Mutating a nanobody against an SgcJ/EcaC family oxidoreductase

The target is an SgcJ/EcaC family oxidoreductase from Nonomuraea, possibly a single domain of it, and the binder is a nanobody. All structures and binding outcomes here come from computer prediction, not experiment.

Target sequence: MSDKIRTENAASDHSASDHSASDHSASDHSASGQALSPGQGASPGTASANGEYAEIATLLTRLAEAWNAGDATAYAALFTEDADYITFDGRLTQGRDAIESSHRWLFDGPLKGSTMAAPADTRFKRLADGAVLVISTGGTTLNGQLRTSTVSFTAVRTPQGWRFASFQNTRVSH

Starting nanobody: QVQLVESGGGLVQVGGSLRLSCVVSGSTTDPILMGWYRQAPGKRREMVADIYYDGITRYAGSVKGRFTISRDNAKKTSYLQMNNVKPEDTGVYYCRLLAWDEYWGQGTQVTVSS

Here is the predicted structure of the unmutated complex.
Amino acid sequence: MSDKIRTENAASDHSASDHSASDHSASDHSASGQALSPGQGASPGTASANGEYAEIATLLTRLAEAWNAGDATAYAALFTEDADYITFDGRLTQGRDAIESSHRWLFDGPLKGSTMAAPADTRFKRLADGAVLVISTGGTTLNGQLRTSTVSFTAVRTPQGWRFASFQNTRVSH
Amino acid sequence: QVQLVESGGGLVQVGGSLRLSCVVSGSTTDPILMGWYRQAPGKRREMVADIYYDGITRYAGSVKGRFTISRDNAKKTSYLQMNNVKPEDTGVYYCRLLAWDEYWGQGTQVTVSS
């Protein structure tokens, strides 16, 4: 008799939500810290925290849209060329091309018809100028069964705009 | 109800070969990963080999070069070819399937004798 131990596919569980609560180390900097500008860690004058977080939130929305369309090319395009992608089962996939090919296989087979939920409970933490940690609650649904995860991304600014340099998925245990 | 049916276990001499099969029956989504684990008496269950939907494989260091995993997606079947077996390969071999859910077989005994 088979026994159920894990309930998630190798590449699926992530989503993100726009997150309005500030998440910053109060120790990090300027005495005031309250302008709508910087997140934590980075120089306050180099980018607006609201603006850059909004751009990264758009990447999360596009990620879900690409998943829901089964579009592996659009999905992988949101990652940097050398991104590191870690699925819930610990498989490391390295590089945009590998992320694209693995998701093409998933979307054409095991995950055909699955949907990714809109992002929820997204938190942003500026690590450095041009580098933001993103933590979100994710979910995918296939055949009416929802899988939930806590997901992390590192978003980086590139000459072509913000992209994800890493992803890691941890399935929520019950 | 999904069931994993292992076959091909048994007695094999040191240096010999054995082929294990695992057939998935029942209704489930296409398998993302099919794999084999083993457990020797008094030890923890350990990964032996995995094969993903796209053909990528992983092997435990102790079996790399001697064992080969393969899968037939149309038949929802995985195979573990065990060559040049050693006494330490003795144990119960469990088929593992990861689809939307995770499933395990009941196990098949492999005994390596001199």

The target's site includes helix residues W105 and L106, loop residues F88, D89, P110 and L111, and strand residues R91, T140, L142, Q145, R147 and R171. Nanobody numbering is sequential along the chain. Each mutant is built on, and compared with, the best design so far, called the current lead. Mutations always belong to the binder.

1. Does the Y52W mutant hold on to the target more tightly? Seemingly not; its predicted grip stays similar. In CDR2, Y52 hydrogen-bonds to target D89 and rests against R91. Tryptophan touches both but loses the bond, and the pose shifts, costing binder D54 its contact with target W105 and binder W100 a backbone bond to target Q145. These losses do not explain the level result. Tyrosine stays.

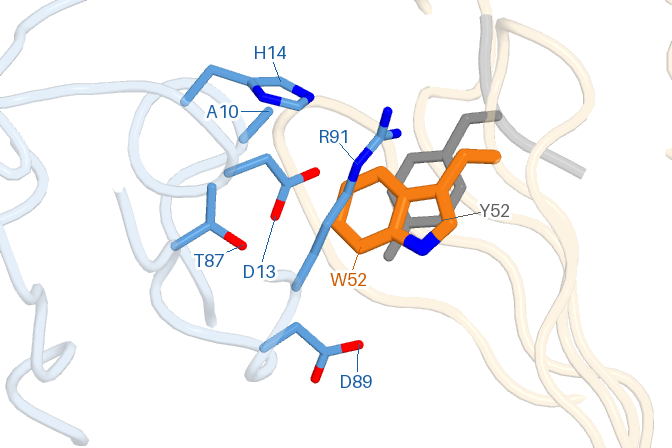
Y52W near target D89 and R91, with the old side chain gray, the new one orange and target residues blue. Each close-up shows one of several predicted models, with close polar atoms joined by dashes; the text follows the consensus of the predictions, so the two can differ.

2. Does D101K enhance binding? No, it is predicted to reduce it. D101, in CDR3, forms a salt bridge with target R147, whereas the mutant has no reliable pose. Placing a positive charge beside that arginine probably turns attraction into repulsion, and aspartate is retained.

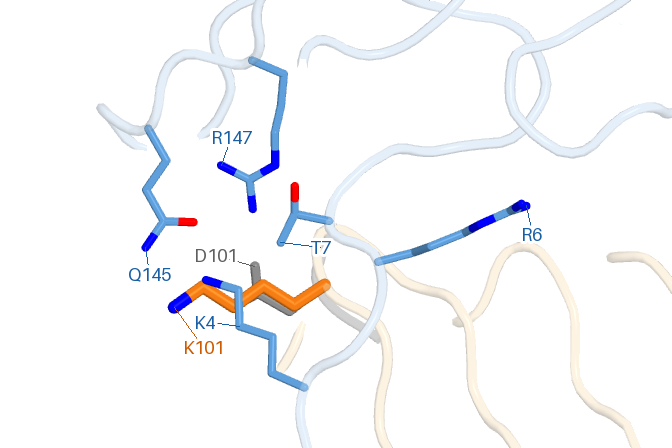
D101K laid onto the earlier design's pose, with target Q145 and R147.

3. Would you keep P31V or drop it? Either way; predicted binding doesn't shift. The CDR1 proline only grazes target P110, and valine, in a different pose, only grazes W105. Neither seems to contribute much, and the current lead keeps proline.

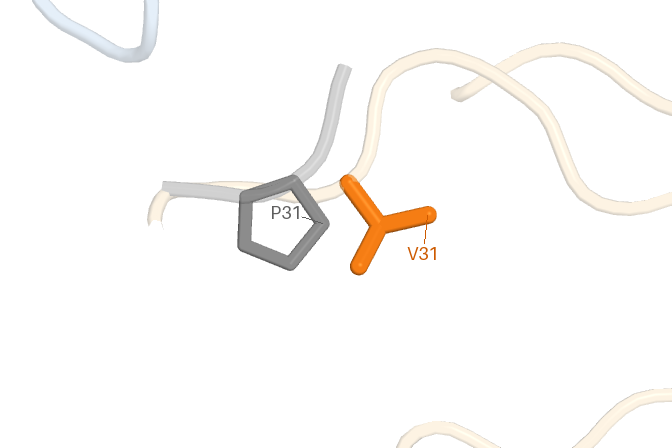
P31V, with no target residue close enough to be drawn.

4. What happens to binding when the nanobody carries D54F+D101Y+E102N? It is predicted to deteriorate sharply. The mutant gives up the salt bridges from D54 in CDR2 to target R91 and from D101 to target R147, while E102 in CDR3 has no steady partner to lose. No dependable pose emerges. Removing so much negative charge near arginines may be the cause, but no single mutation can be blamed, and none is kept.

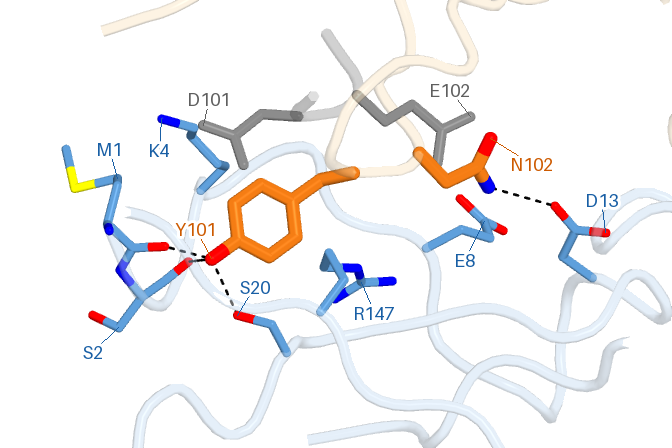
D101Y and E102N, with target residues including R147.

5. Is the D54R mutant a poorer binder than the current lead? Yes, it is predicted to be poorer. D54 pairs with target R91 and lies against W105; with arginine, the binder cannot be placed confidently. A long, positive side chain may be both crowded and repelled here, so it is dropped.

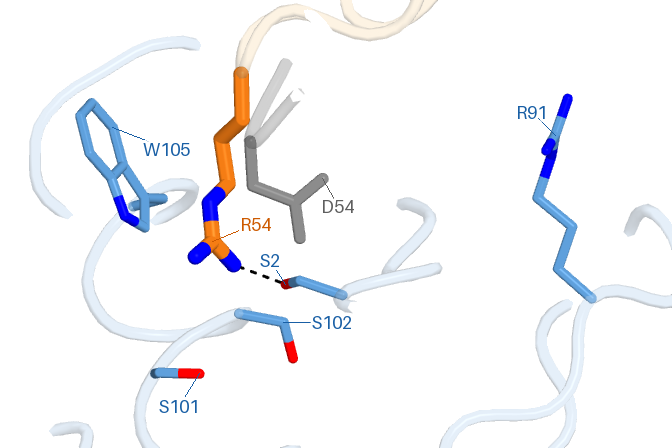
D54R, with target R91, S101, S102 and W105.

6. Does the D54N mutant grip the target more tightly? Seemingly yes, by prediction, and it becomes the current lead. Asparagine, neutral but similar in size to aspartate, keeps the contact with target W105 and gives up the R91 salt bridge. The pose shifts, bringing binder Y53 against target G109 and binder Y52 against target S17. The bridge appears dispensable, perhaps because a neutral group sits more comfortably against the tryptophan ring.

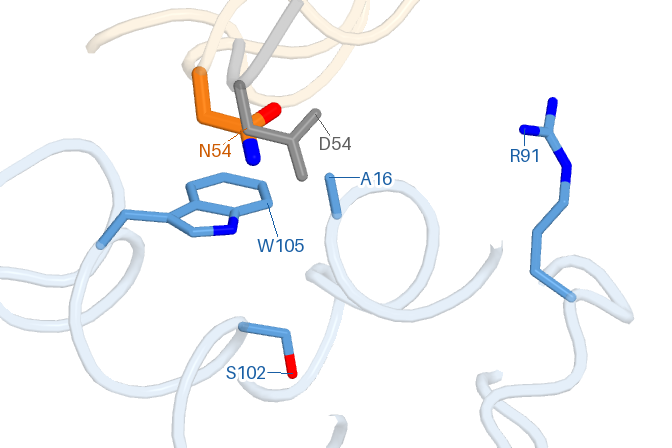
D54N, with target R91, S102 and W105.

7. Does D30W+N54M+W100E enhance binding? No, predicted binding falls steeply, and the mutant is discarded. In the current lead, D30 in CDR1 touches target P110 and N54 touches W105. W100 in CDR3 lies across target L111, T140, T141, L142, Q145 and R147. The mutant has no trustworthy pose. Burying a charge at position 100 could be costly, though the other mutations may matter as much.

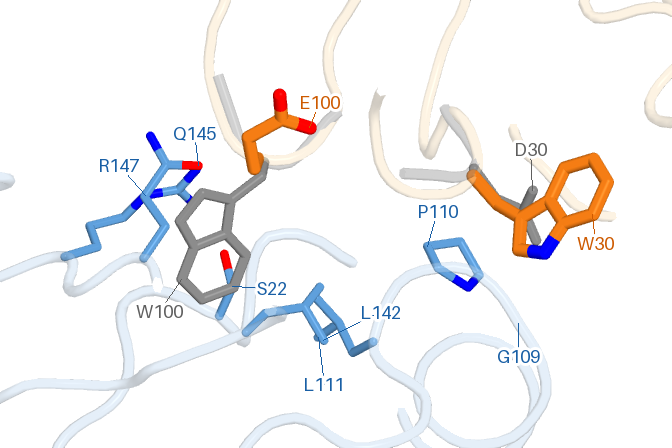
W100E and D30W laid onto the earlier design's pose, with target P110, L111, L142, Q145 and R147.

8. Would you keep L33K+L98W+W100Q or drop it? Keep it; predicted binding improves, making this the current lead. In CDR1, L33 merely brushes target R91, while K33 forms a salt bridge with D89. In CDR3, W98 keeps leucine's contact with target F88 but not with D89. Q100 loses tryptophan's contacts with target L111 and T141, stays against L142, Q145 and R147, and hydrogen-bonds to T140 and to the backbones of T140 and Q145. As the pose shifts, binder T29 and I32 reach target N143 and L111 respectively, binder Y52 regains its bond to D89, and binder R96 leaves the like-charged R91. Better polar matching plausibly helps, but the credit belongs to the set.

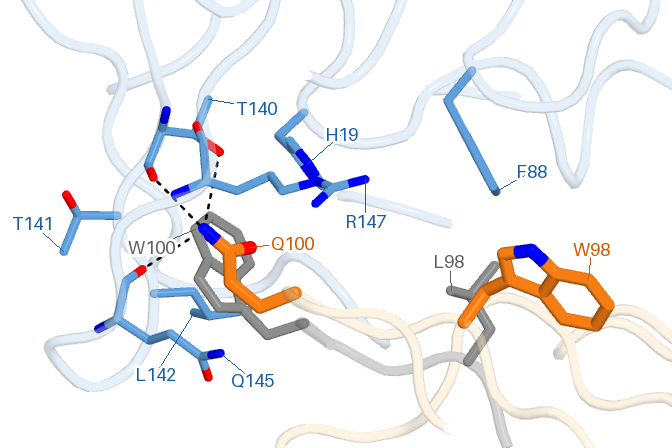
W100Q and L98W, with target F88, T140, L142, Q145 and R147.

9. What happens to binding with I56D? The prediction is that it improves, so the mutant becomes the current lead. I56 in CDR2 has no lasting target contact, whereas aspartate forms a salt bridge with target R91. That pairing seems to outweigh the loss of the T29 and I32 contacts just gained. R91 again has an acidic partner, now with position 54 left neutral.

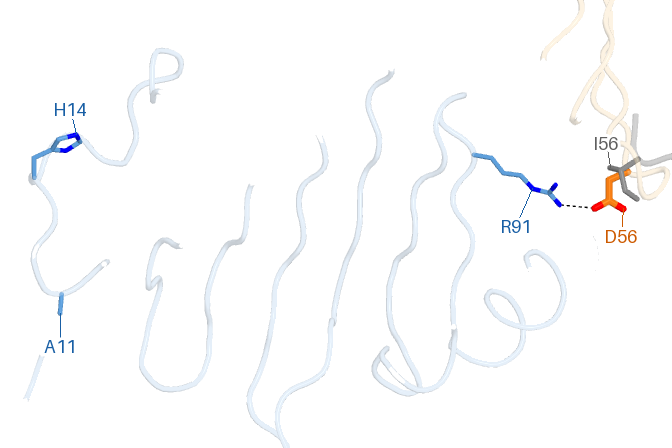
I56D, with target A11, H14 and R91.

10. Is I32E+Y53I+Y103I a poorer binder than the current lead? Yes, much poorer in the prediction, and it is set aside. I32 in CDR1 sits against target L106 and P110, Y53 in CDR2 covers W105, G109 and P110, and Y103 in CDR3 scarcely reaches Q145. The mutant finds no convincing pose. Adding a charge and removing a ring probably both suit this nonpolar patch badly, although their effects are not separated.

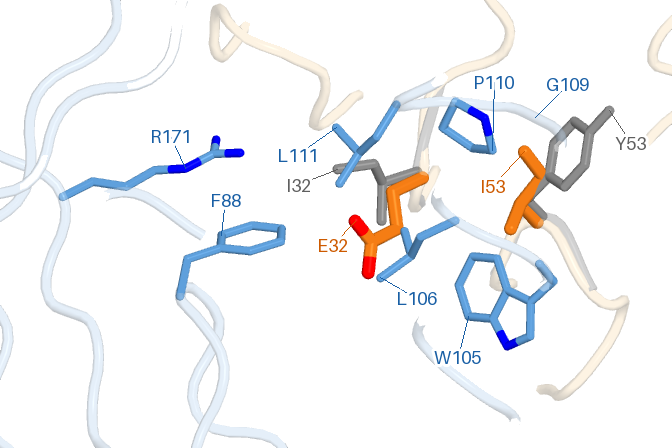
I32E and Y53I laid onto the earlier design's pose, with target W105, L106, G109, P110 and L111.

11. Does the Y52P mutant hold on more tightly? Seemingly not; its predicted grip loosens greatly, and tyrosine stays. Y52 bonds to target D89 and lies against R91 and W105, while proline hardly reaches R91. In the shifted pose, binder D56 gains a backbone bond with R91, but binder R58 crowds that like charge. Binder I32 leaves target L106, and binder A99 loses its backbone bond with target R171. Since tryptophan is tolerated earlier, a large ring may matter more than the hydroxyl; proline may also distort the backbone.

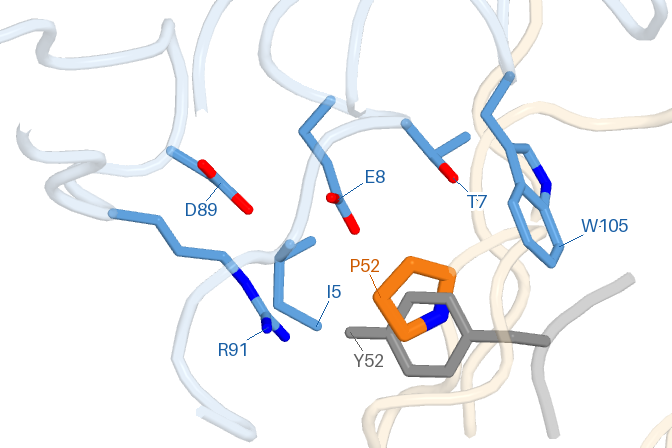
Y52P, with target D89, R91 and W105.

12. Does Y53D enhance binding? No, it greatly reduces predicted binding and is rejected. The tyrosine ring spreads over target W105, G109 and P110, and with aspartate no pose is dependable. A short, charged side chain presumably cannot cover this nonpolar surface and pays for shedding water beside it.

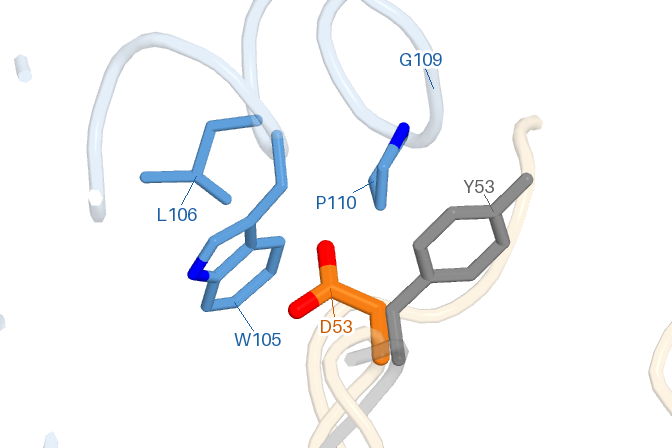
Y53D laid onto the earlier design's pose, with target W105, L106, G109 and P110.

13. Would you keep N54A or drop it? Drop it; predicted binding suffers badly. Alanine still touches target W105, but the pose shifts around target R91, which gains a salt bridge with binder D50, a hydrogen bond with binder Y52 and a like-charged neighbor in binder R58. These contacts do not readily explain so large a loss. Asparagine's size and neutral amide may help set the pose.

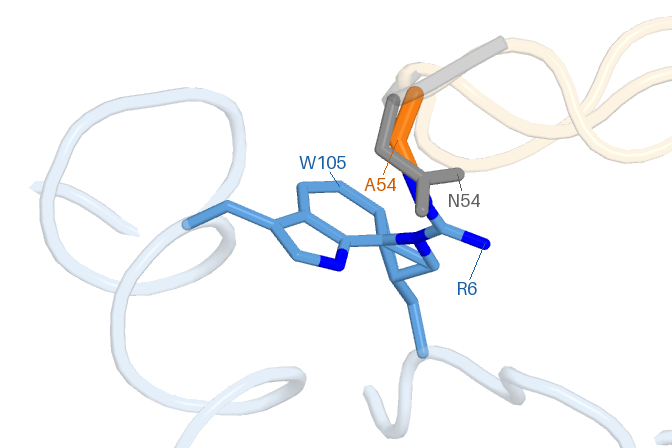
N54A, with target R6 and W105.

14. What happens to binding with R58H? Predicted binding stays about level, so the current lead is unchanged. R58 in CDR2 has no steady partner, whereas histidine rests on target R91. In the shifted pose, R91 trades its salt bridge with binder D56 for one with binder D50 and comes near the positive binder K33, while binder T29 reaches target N143. Gains and losses appear to cancel.

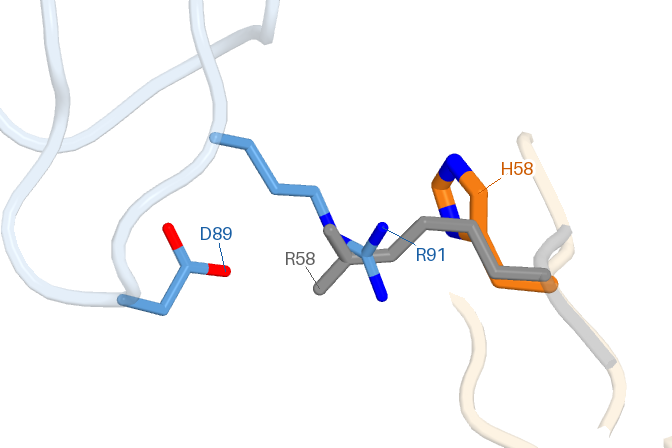
R58H, with target D89 and R91.

15. Is D30E+K33R+N54Q a poorer binder than the current lead? Yes, it is predicted to be poorer and is not kept. Each replacement preserves its contact: E30 with target P110, R33 in a salt bridge with D89, and Q54 with W105. However, the pose shifts and binder A99 loses its backbone bond with target R171. Larger side chains may nudge the binder out of place even when their chemistry matches, though which one matters is unknown.

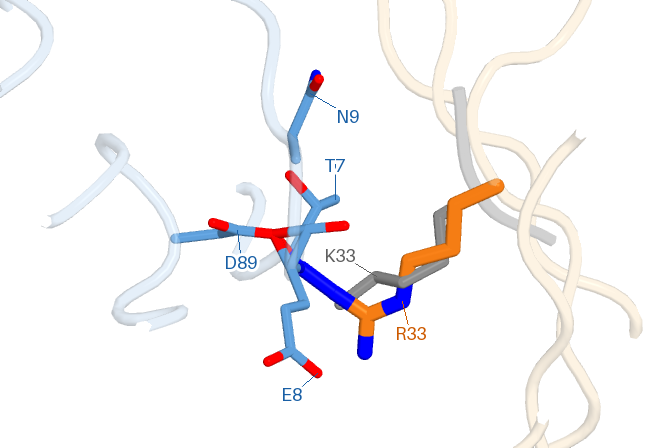
K33R, with target T7, E8, N9 and D89.

16. Does the K33L+W98E+Q100W mutant grip more tightly? Seemingly not; its predicted hold is far weaker, and the current lead stands. L33 gives up the salt bridge with target D89. W100 regains its broad packing but lacks glutamine's bonds to target T140. E98 still touches target F88 and pairs with R171, and binder D101 pairs with R147. Meanwhile, the shifted pose loses the links from binder Y52, D56 and A99 to target D89, R91 and R171 respectively, and binder R58 approaches R91. The new salt bridges seem not to compensate, but no mutation is isolated.

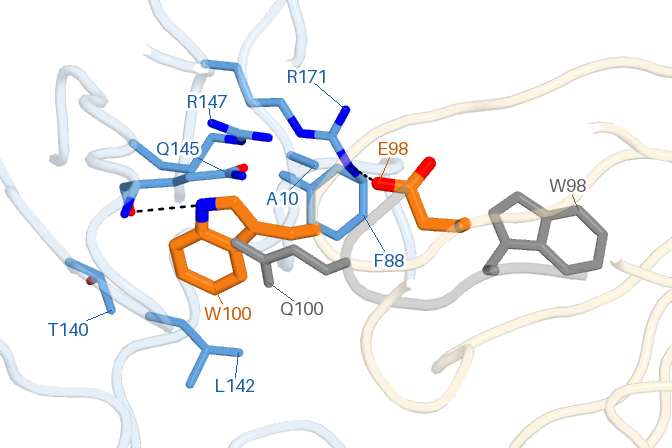
Q100W and W98E, with target F88, T140, L142, Q145, R147 and R171.

The best design overall is mutant 9, carrying L33K+D54N+I56D+L98W+W100Q. It is predicted to bind far better than the starting nanobody, with a confidently modelled interface.

Final sequence: QVQLVESGGGLVQVGGSLRLSCVVSGSTTDPIKMGWYRQAPGKRREMVADIYYNGDTRYAGSVKGRFTISRDNAKKTSYLQMNNVKPEDTGVYYCRLWAQDEYWGQGTQVTVSS

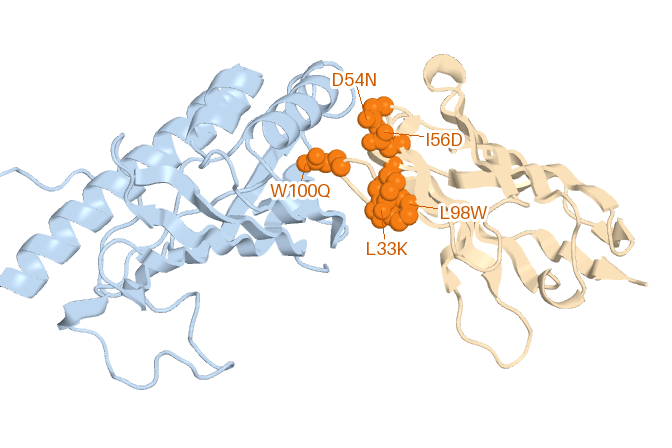
The whole final complex, with the target pale blue, the binder pale orange and side chains that differ from the start as orange spheres.

The predictions favor nonpolar cover for the target's W105, L106, G109 and P110 patch, supplied by binder I32 and especially the ring of Y53. Beside W105, asparagine is the best residue tried at binder position 54. Target D89 and R91 suit an aromatic ring at 52 and complementary charges, with lysine at 33 and aspartate at 56.

In CDR3, the favored design sets W98 against target F88 and uses Q100 to hydrogen-bond along T140, Q145 and R147, although these two and K33 are supported only as a group. Binder D101 ends up bonded to target Q145, while binder A99 and E102 engage R171.

The predictions argue against positive charge at 54 or 101, alanine at 54, proline at 52, aspartate at 53, and enlarging 30, 33 and 54 together. They favor salt bridges only selectively: the pose as a whole seems to matter more than any one charge pair.